The target is the flagellar biosynthesis repressor FlbT from Alphaproteobacteria: MQIHLKRGEKIYLNGAVVRVDRRTSLEFLNDVDFLLENHVIQAEEANTPLKQLYFVVQTMLIDPANSGITLELFKHLLCRTSDALDSRELLTALEGASRKVSEGRYFDALRLLRGAFGLEKQLMEARGANEGMAS

The starting binder is a nanobody, numbered sequentially along the chain: QVQLVESGGGLVQPGGSLRLSCAASGFHLVFHFMIWVRQAPGKGPEWIAYIFIGGSSNRDDSTKGRFTISRDNAKNTLYLQMTSLKPEDTALYYCARLPSSPDSEDYRGPGTQVTVSS

Predicted complex (target, then binder):
């Protein structure tokens, strides 16, 4: 996998924070867990169930030393969110993200959750969304 | 400078109640995920309660409804109300802010000891 970083851009890798001082390309020769700075959400942005799950998984990447506590919080939030949803597509994304988290594949879990943000927004705004993301 | 300071722990008999406080400085609690965590001797840390961003308070069922988290935004203080305390609740209790940036400083307080004993 090849990653392109702009000058001053950060990547979060295995508990390290790396900033490049010039345009750089990195090639990962094996599967690695990482987070690009532009994929980080801030705490005040986590105002929907899926974004709260995203923030918790993001925390596992950012602070791996405390991932045990954060994993238990993720399991709780996942259960509450899943119980409140009847969208098959969202439930499939949550199941996929849960599987990736259990495998320690946190970047892949984040990608699955991010891919579902649009549908979550649609359901919250549309007639079918009146049952809501109230979870 | 981010700082979290817990208080309100102590020795209490089984069935008793305590209210823990976590005073925050250097940031506003309302904009963050805040949790209470406990750690008993020889055990890993266990999360107890969390509060959602934007002011809603919620509690976890891990304590079977005996513990309630709350927040006073004017005092920038987080609370944990504990009731029906049992000896297995004996632990160091601390509040923590979930980090949103990897270069952020450590975000737990030093904790307050709760000891439940006859």
């Amino acid at each position: 996998m090849q990653i392109h970083l702009k000058r001053g851009e950060k990547i979060y890798l295995n508990g390290a924070v790396v900033r490049v001082d010039r345009r750089t390309s990195l090639e990962f020769l094996n599967d690695v867990d990482f987070l690009l700075e532009n994929h980080v959400i801030q705490a005040e942005e986590a105002n929907t169930p899926l974004k709260q799950l995203y923030f918790v998984v993001q925390t596992m990447l950012i602070d791996p030393a405390n991932s045990g506590i954060t994993l238990e919080l993720f399991k709780h939030l996942l259960c509450r969110t899943s119980d409140a949803l009847d969208s098959r597509e969202l439930l499939t994304a949550l199941e996929g993200a849960s599987r990736k988290v259990s495998e320690g594949r946190y970047f892949d879990a984040l990608r699955l959750l991010r891919g579902a943000f649009g549908l979550e927004k649609q359901l919250m705004e549309a007639r079918g969304a009146n049952e809501g993301m109230a979870s | 400078q981010v700082q979290l300071v817990e208080s309100g722990g102590g020795l209490v008999q089984p069935g008793g109640s305590l209210r823990l406080s976590c005073a925050a400085s250097g940031f506003h609690l309302v904009f963050h995920f805040m949790i209470w965590v406990r750690q008993a001797p020889g055990k890993g840390p266990e999360w107890i309660a969390y509060i959602f961003i934007g002011g809603s308070s919620n509690r976890d069922d891990s304590t079977k409804g005996r513990f309630t988290i709350s927040r006073d935004n004017a005092k920038n203080t987080l609370y944990l109300q504990m009731t029906s305390l049992k000896p297995e609740d004996t632990a160091l209790y601390y509040c923590a802010r979930l980090p949103s940036s990897p270069d952020s400083e450590d975000y737990r307080g030093p904790g307050t000891q709760v000891t439940v004993s006859s």

All structures and binding changes here are computed predictions, and none has been checked by measurement.

The first mutant is F33->E in the binder's CDR1. The starting design has no reliable placement on FlbT, so what F33 touches is unknown. Applied to that design, F33->E is predicted to disfavor binding. The mutant cannot be placed reliably either, so contacts don't explain the loss, and F33 stays.

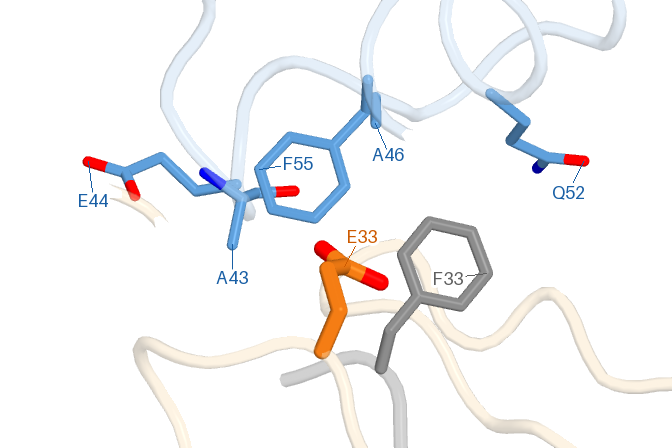
F33->E with target A43, E44, A46, Q52 and F55, showing the old side chain in gray, the new one in orange and target residues in blue. These views use one predicted model apiece and draw its polar contacts as dashes; only those that persist from model to model count as bonds in the text.

D103->K reverses a charge in CDR3, at a residue whose partners are also unknown. Predicted binding stays about where it was. The lysine finds no lasting partner on the target, which may be why the charge matters little, and it is not kept.

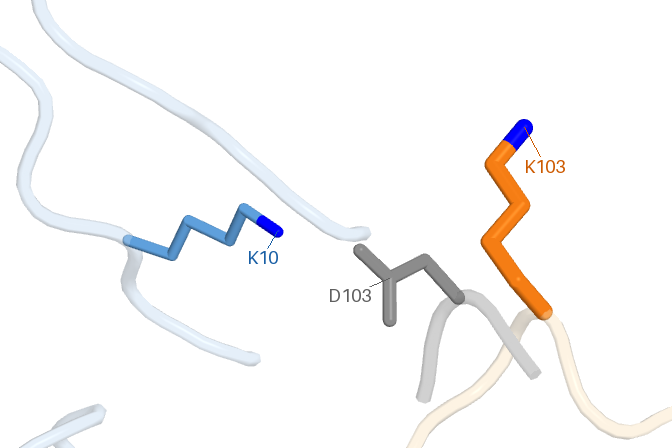
D103->K with target K10.

Next is H32->R in CDR1, again with no dependable starting contacts. Binding holds steady, per the model. The placement remains uncertain, so the starting sequence is still the best design so far.

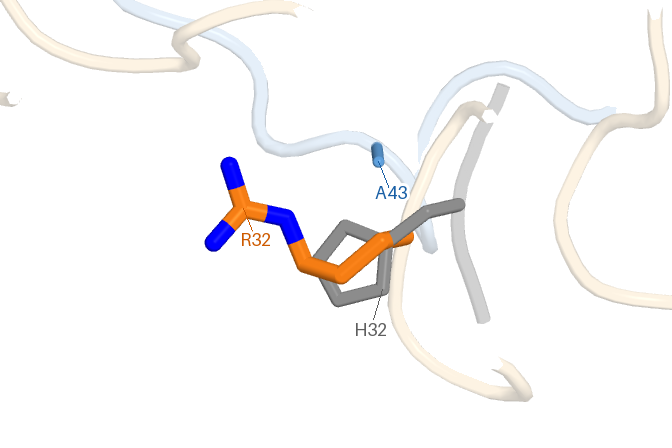
H32->R with target A43.

S101->W replaces a small CDR3 residue, its contacts unresolved, with a large aromatic one. With it present, the binder's hold is expected to tighten. The nanobody now has a defined pose, with W101 against target K10, I11, Y12, V17, L35, E37 and V40. The broad indole probably anchors the loop by covering this largely hydrophobic patch. The substitution is carried forward.

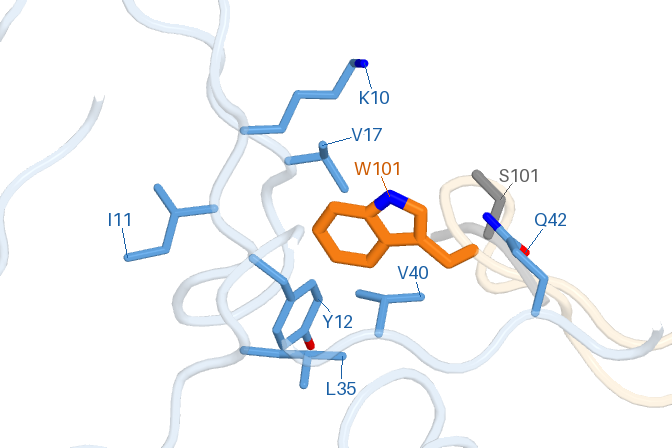
S101->W with target K10, I11, Y12, V17, L35, V40 and Q42.

D106->P removes a CDR3 aspartate that hydrogen-bonds to target N66 and lies near the like charge of target D63. The modelled interaction gains a great deal of strength over the best design so far. Proline makes no persistent contact itself, but binder P99 trades packing against target D63 for a backbone hydrogen bond to target T59. Binder S100 and W101 also pick up target F55 and L36, respectively. Relief of repulsion and a stiffer loop could both contribute, and P106 is kept.

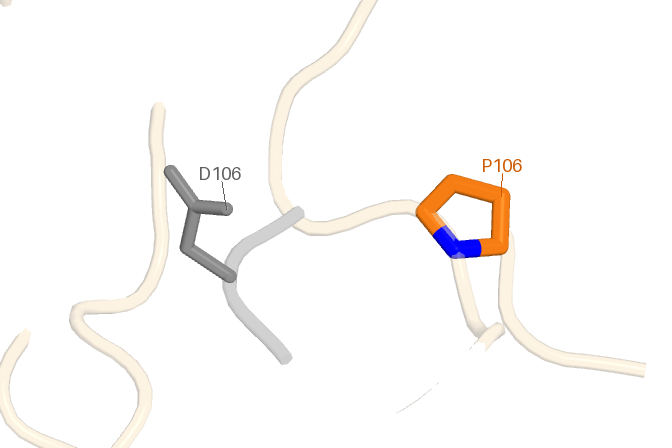
D106->P, with the old binder laid onto the new pose and no target residue near enough to draw.

P99->K changes the CDR3 proline that rests against target T59 and I62 and bonds to T59 through its backbone. Applied to the best design so far, it strongly disfavors predicted binding. The hydrogen bond survives, but the packing goes. The ring likely supplies a fit and rigidity that lysine cannot, so P99 stays.

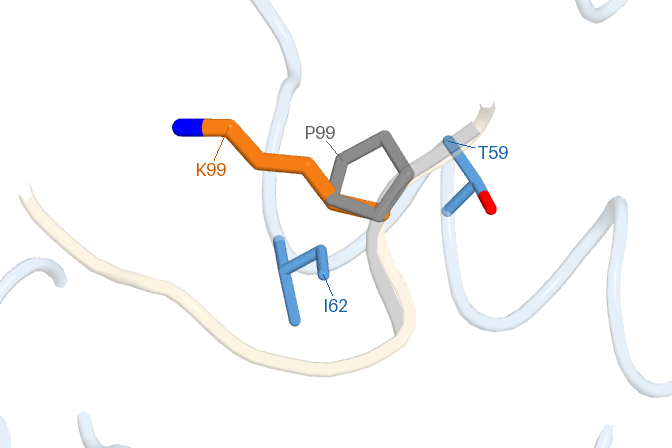
P99->K with target T59 and I62.

Y107->R replaces a CDR3 tyrosine hydrogen-bonded to target N66. Computed binding goes down. Arginine finds no stable partner, and although the loop makes some new contacts, it loses the hydrogen bonds from binder P99 to target T59 and binder S100 to target Q42. The tyrosine may help position the loop, and it is retained.

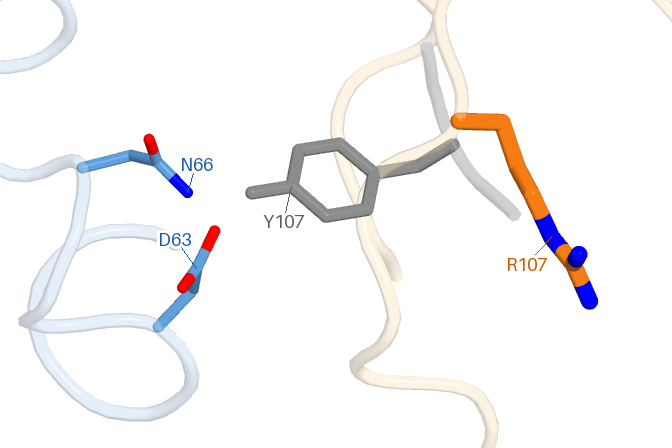
Y107->R with target D63 and N66.

I53->H alters a CDR2 residue lying against target A43 and E44. Binding rises, per the model. Histidine keeps only the E44 contact, and a polar ring plausibly suits that acidic neighbor better. Elsewhere, binder R59 gains a salt bridge to target E72, while binder F33 and Y50 lose target V56 and H76, so the benefit may be partly indirect. H53 joins the design.

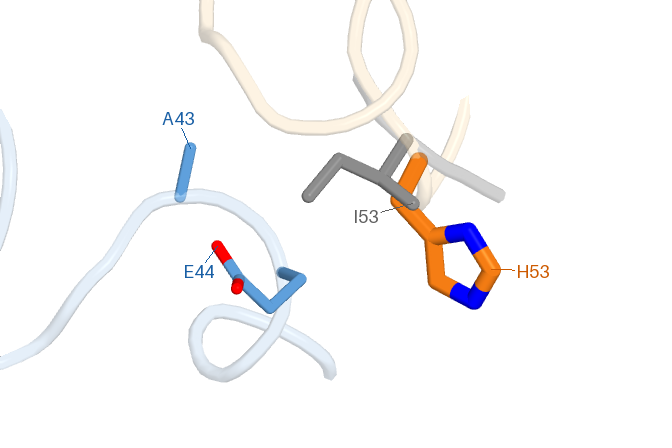
I53->H with target A43 and E44.

Next door, F52->H swaps the ring that sits against target A46 and Q52. With histidine there, the predicted hold is about the same. It touches the same residues, suggesting that either flat ring will serve. The binder keeps F52.

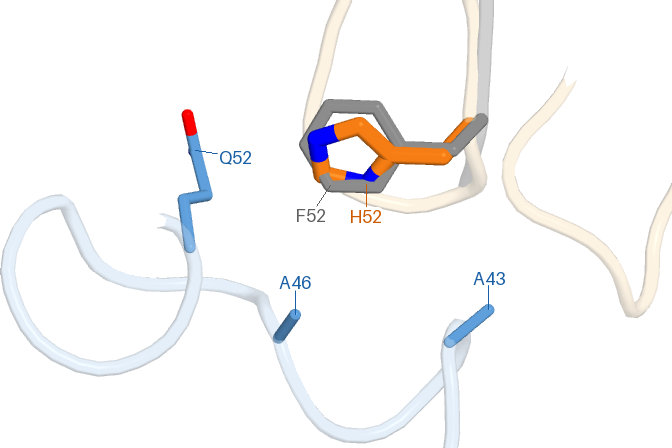
F52->H with target A43, A46 and Q52.

W101->S restores the original serine where tryptophan covers target K10, I11, Y12, V17, L35, L36, E37 and V40. The modelled interaction loses much of its strength. Serine only grazes target I62, and binder P102 loses target V17. Even with P106 and H53 present, the design appears to depend on the large ring, which stays.

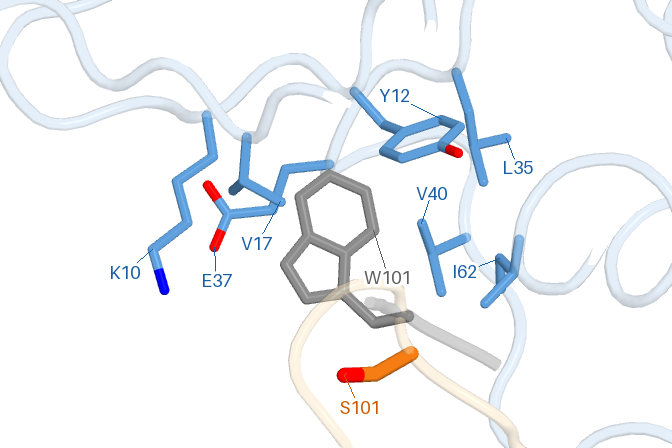
W101->S with target K10, Y12, V17, L35, E37, V40 and I62.

S100->W enlarges a CDR3 serine that hydrogen-bonds to target Q42 and touches target F55. In the best design so far, this heavily disfavors computed binding. Tryptophan leans on Q42 without that bond, while binder P99 loses its bond to target T59, and binder W101 and P102 lose target L36 and Y12. The bulk probably displaces the loop, so S100 is retained.

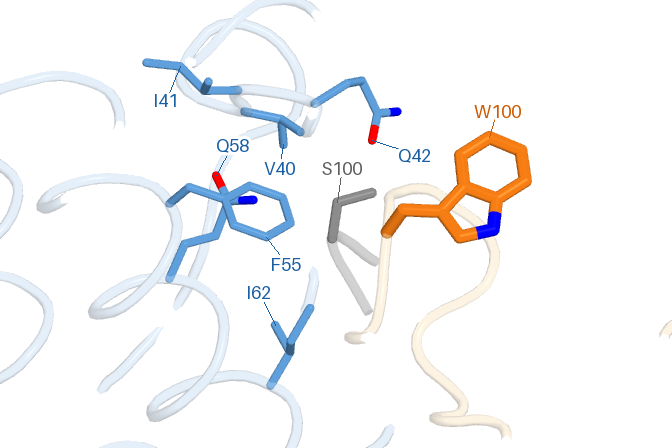
S100->W with target V40, I41, Q42, F55, Q58 and I62.

W101->T puts a small branched residue in place of the indole spanning the target patch around Y12, V17 and L35. Predicted binding goes down sharply. Threonine merely brushes target V40, Q42 and I62. Like serine, it seems too short to cover the patch, and it is dropped.

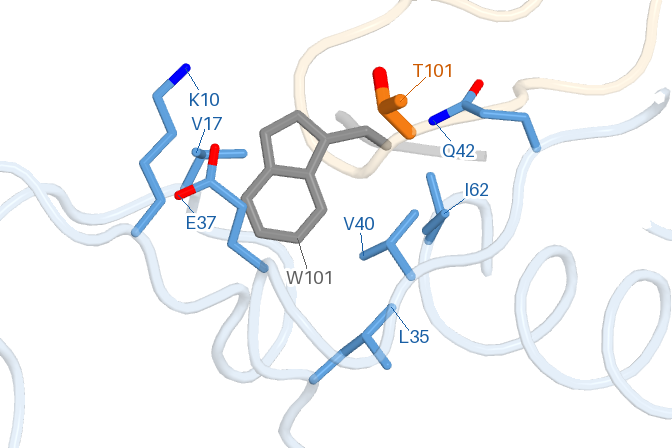
W101->T with target K10, V17, L35, E37, V40, Q42 and I62.

L98->A trims a CDR3 leucine that contacts target F55 and T59. Binding is roughly unchanged, per the model. Alanine still reaches F55. The binder loses contacts with target T59 and its salt bridge to target E72, but CDR2 gains contacts with target Q52, F55 and H76, which may compensate. L98 stays.

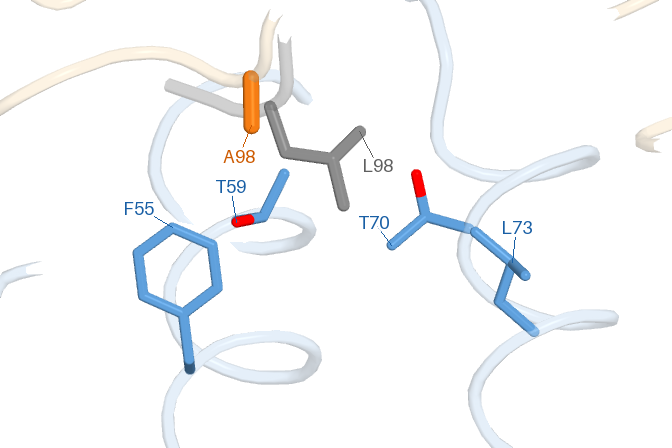
L98->A with target F55, T59, T70 and L73.

L98->F instead adds bulk at that same contact with target F55 and T59. With phenylalanine present, the hold is expected to loosen. The ring keeps both partners and adds target L73, but binder S100 loses target Q42 and F55, and binder P99 loses its backbone bond to target T59. The extra packing apparently comes at the neighbors' expense, so leucine remains.

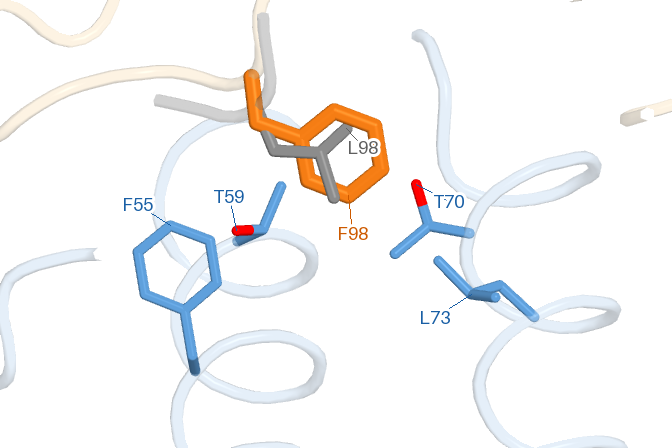
L98->F with target F55, T59, T70 and L73.

H32->A shortens a CDR1 residue that only skims target A43. The computed interaction keeps about the strength of the best design so far. Alanine's contact is just as marginal. Together with the arginine result, this suggests the position contributes little, and H32 is left alone.

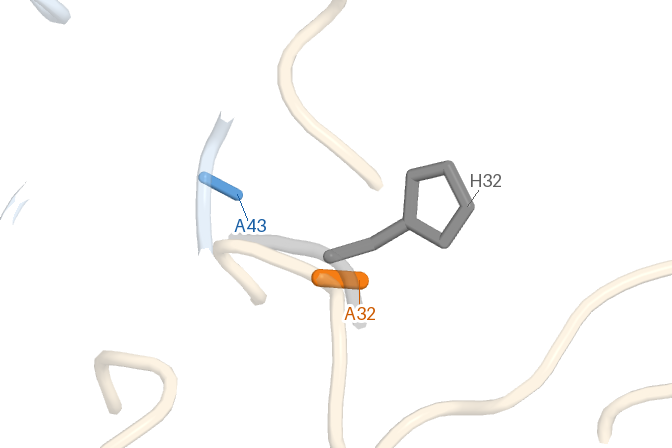
H32->A with target A43.

P102->Y replaces the CDR3 proline nestled against target Y12, V17 and I62. The substitution is predicted to disfavor binding severely. Tyrosine lies against target E37 and Q42 instead, and the binder loses its salt bridge to target E72, along with packing from L98 to target F55 and W101 to target L36. Proline likely both fits its niche and shapes the loop, so it stays.

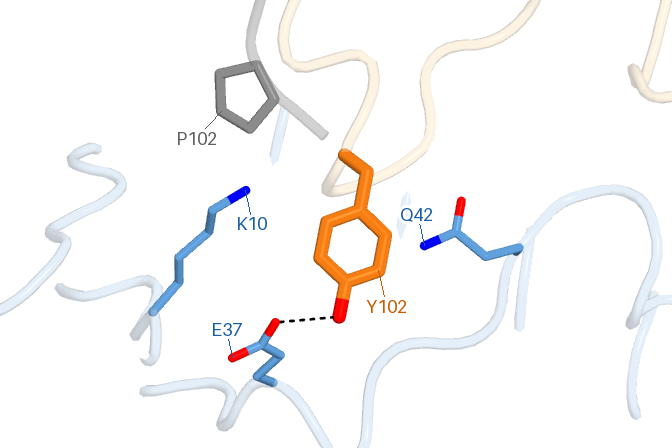
P102->Y with target K10, E37 and Q42, the old binder laid onto the new pose.

S100->F removes the hydroxyl bonded to target Q42 and puts a ring beside target F55. Modelled binding goes down. Phenylalanine touches F55 but cannot make the side-chain hydrogen bond, and binder W101 loses target I11 and L36. As with tryptophan here, bulk seems to unsettle the loop, and serine is kept.

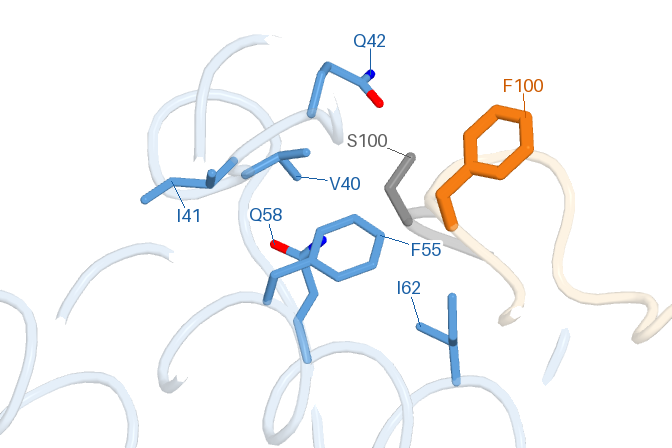
S100->F with target V40, I41, Q42, F55, Q58 and I62.

S57->E lengthens a CDR2 serine in faint contact with target H76 and R80. Binding holds about steady, per the model. Glutamate packs against both, with a hydrogen bond to H76 and a salt bridge to R80. These contacts don't explain the flat result, though the cost of desolvating a charge might offset them. The substitution is not adopted.

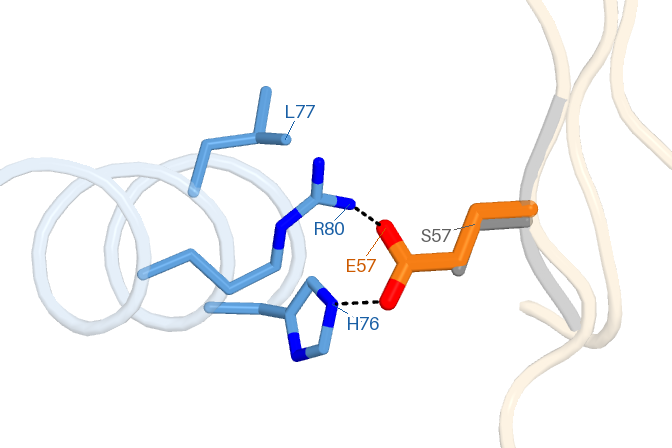
S57->E with target H76, L77 and R80.

The best design overall is I53->H + S101->W + D106->P, which has a confidently modelled interface and is predicted to bind far better than the start: QVQLVESGGGLVQPGGSLRLSCAASGFHLVFHFMIWVRQAPGKGPEWIAYIFHGGSSNRDDSTKGRFTISRDNAKNTLYLQMTSLKPEDTALYYCARLPSWPDSEPYRGPGTQVTVSS

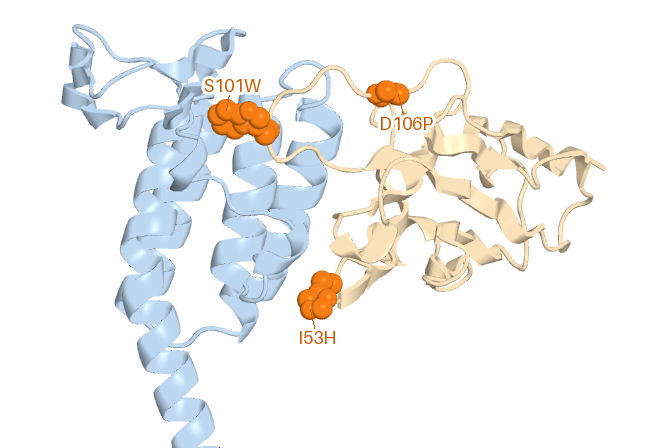
The final complex, with the target in pale blue, the binder in pale orange and side chains that differ from the start as orange spheres.

Against FlbT, the predictions favor an interface led by the binder's CDR3. They call for tryptophan at 101 over the target patch around Y12, V17 and L35, prolines at 99 and 102 against target I62, and a small hydrogen-bonding residue at 100 for target Q42. They also prefer proline to aspartate at 106, tyrosine to arginine at 107 and, in CDR2, histidine to isoleucine at 53.

The rest of the modelled interface lies mostly along target helices. Binder F33 meets target F55 and L73, binder Y50 hydrogen-bonds to target R80, and binder R59 pairs with target E72. Framework residues V37, P45 and W47 cover target I69, E72, L73 and H76. Of these binder positions only 33 is tested, where glutamate fares worse.

The substitutions tried at binder 32, 52, 57 and 103 make little predicted difference. What the predictions advise against is shrinking 101, putting bulky aromatics at 98 or 100, or replacing the prolines at 99 and 102.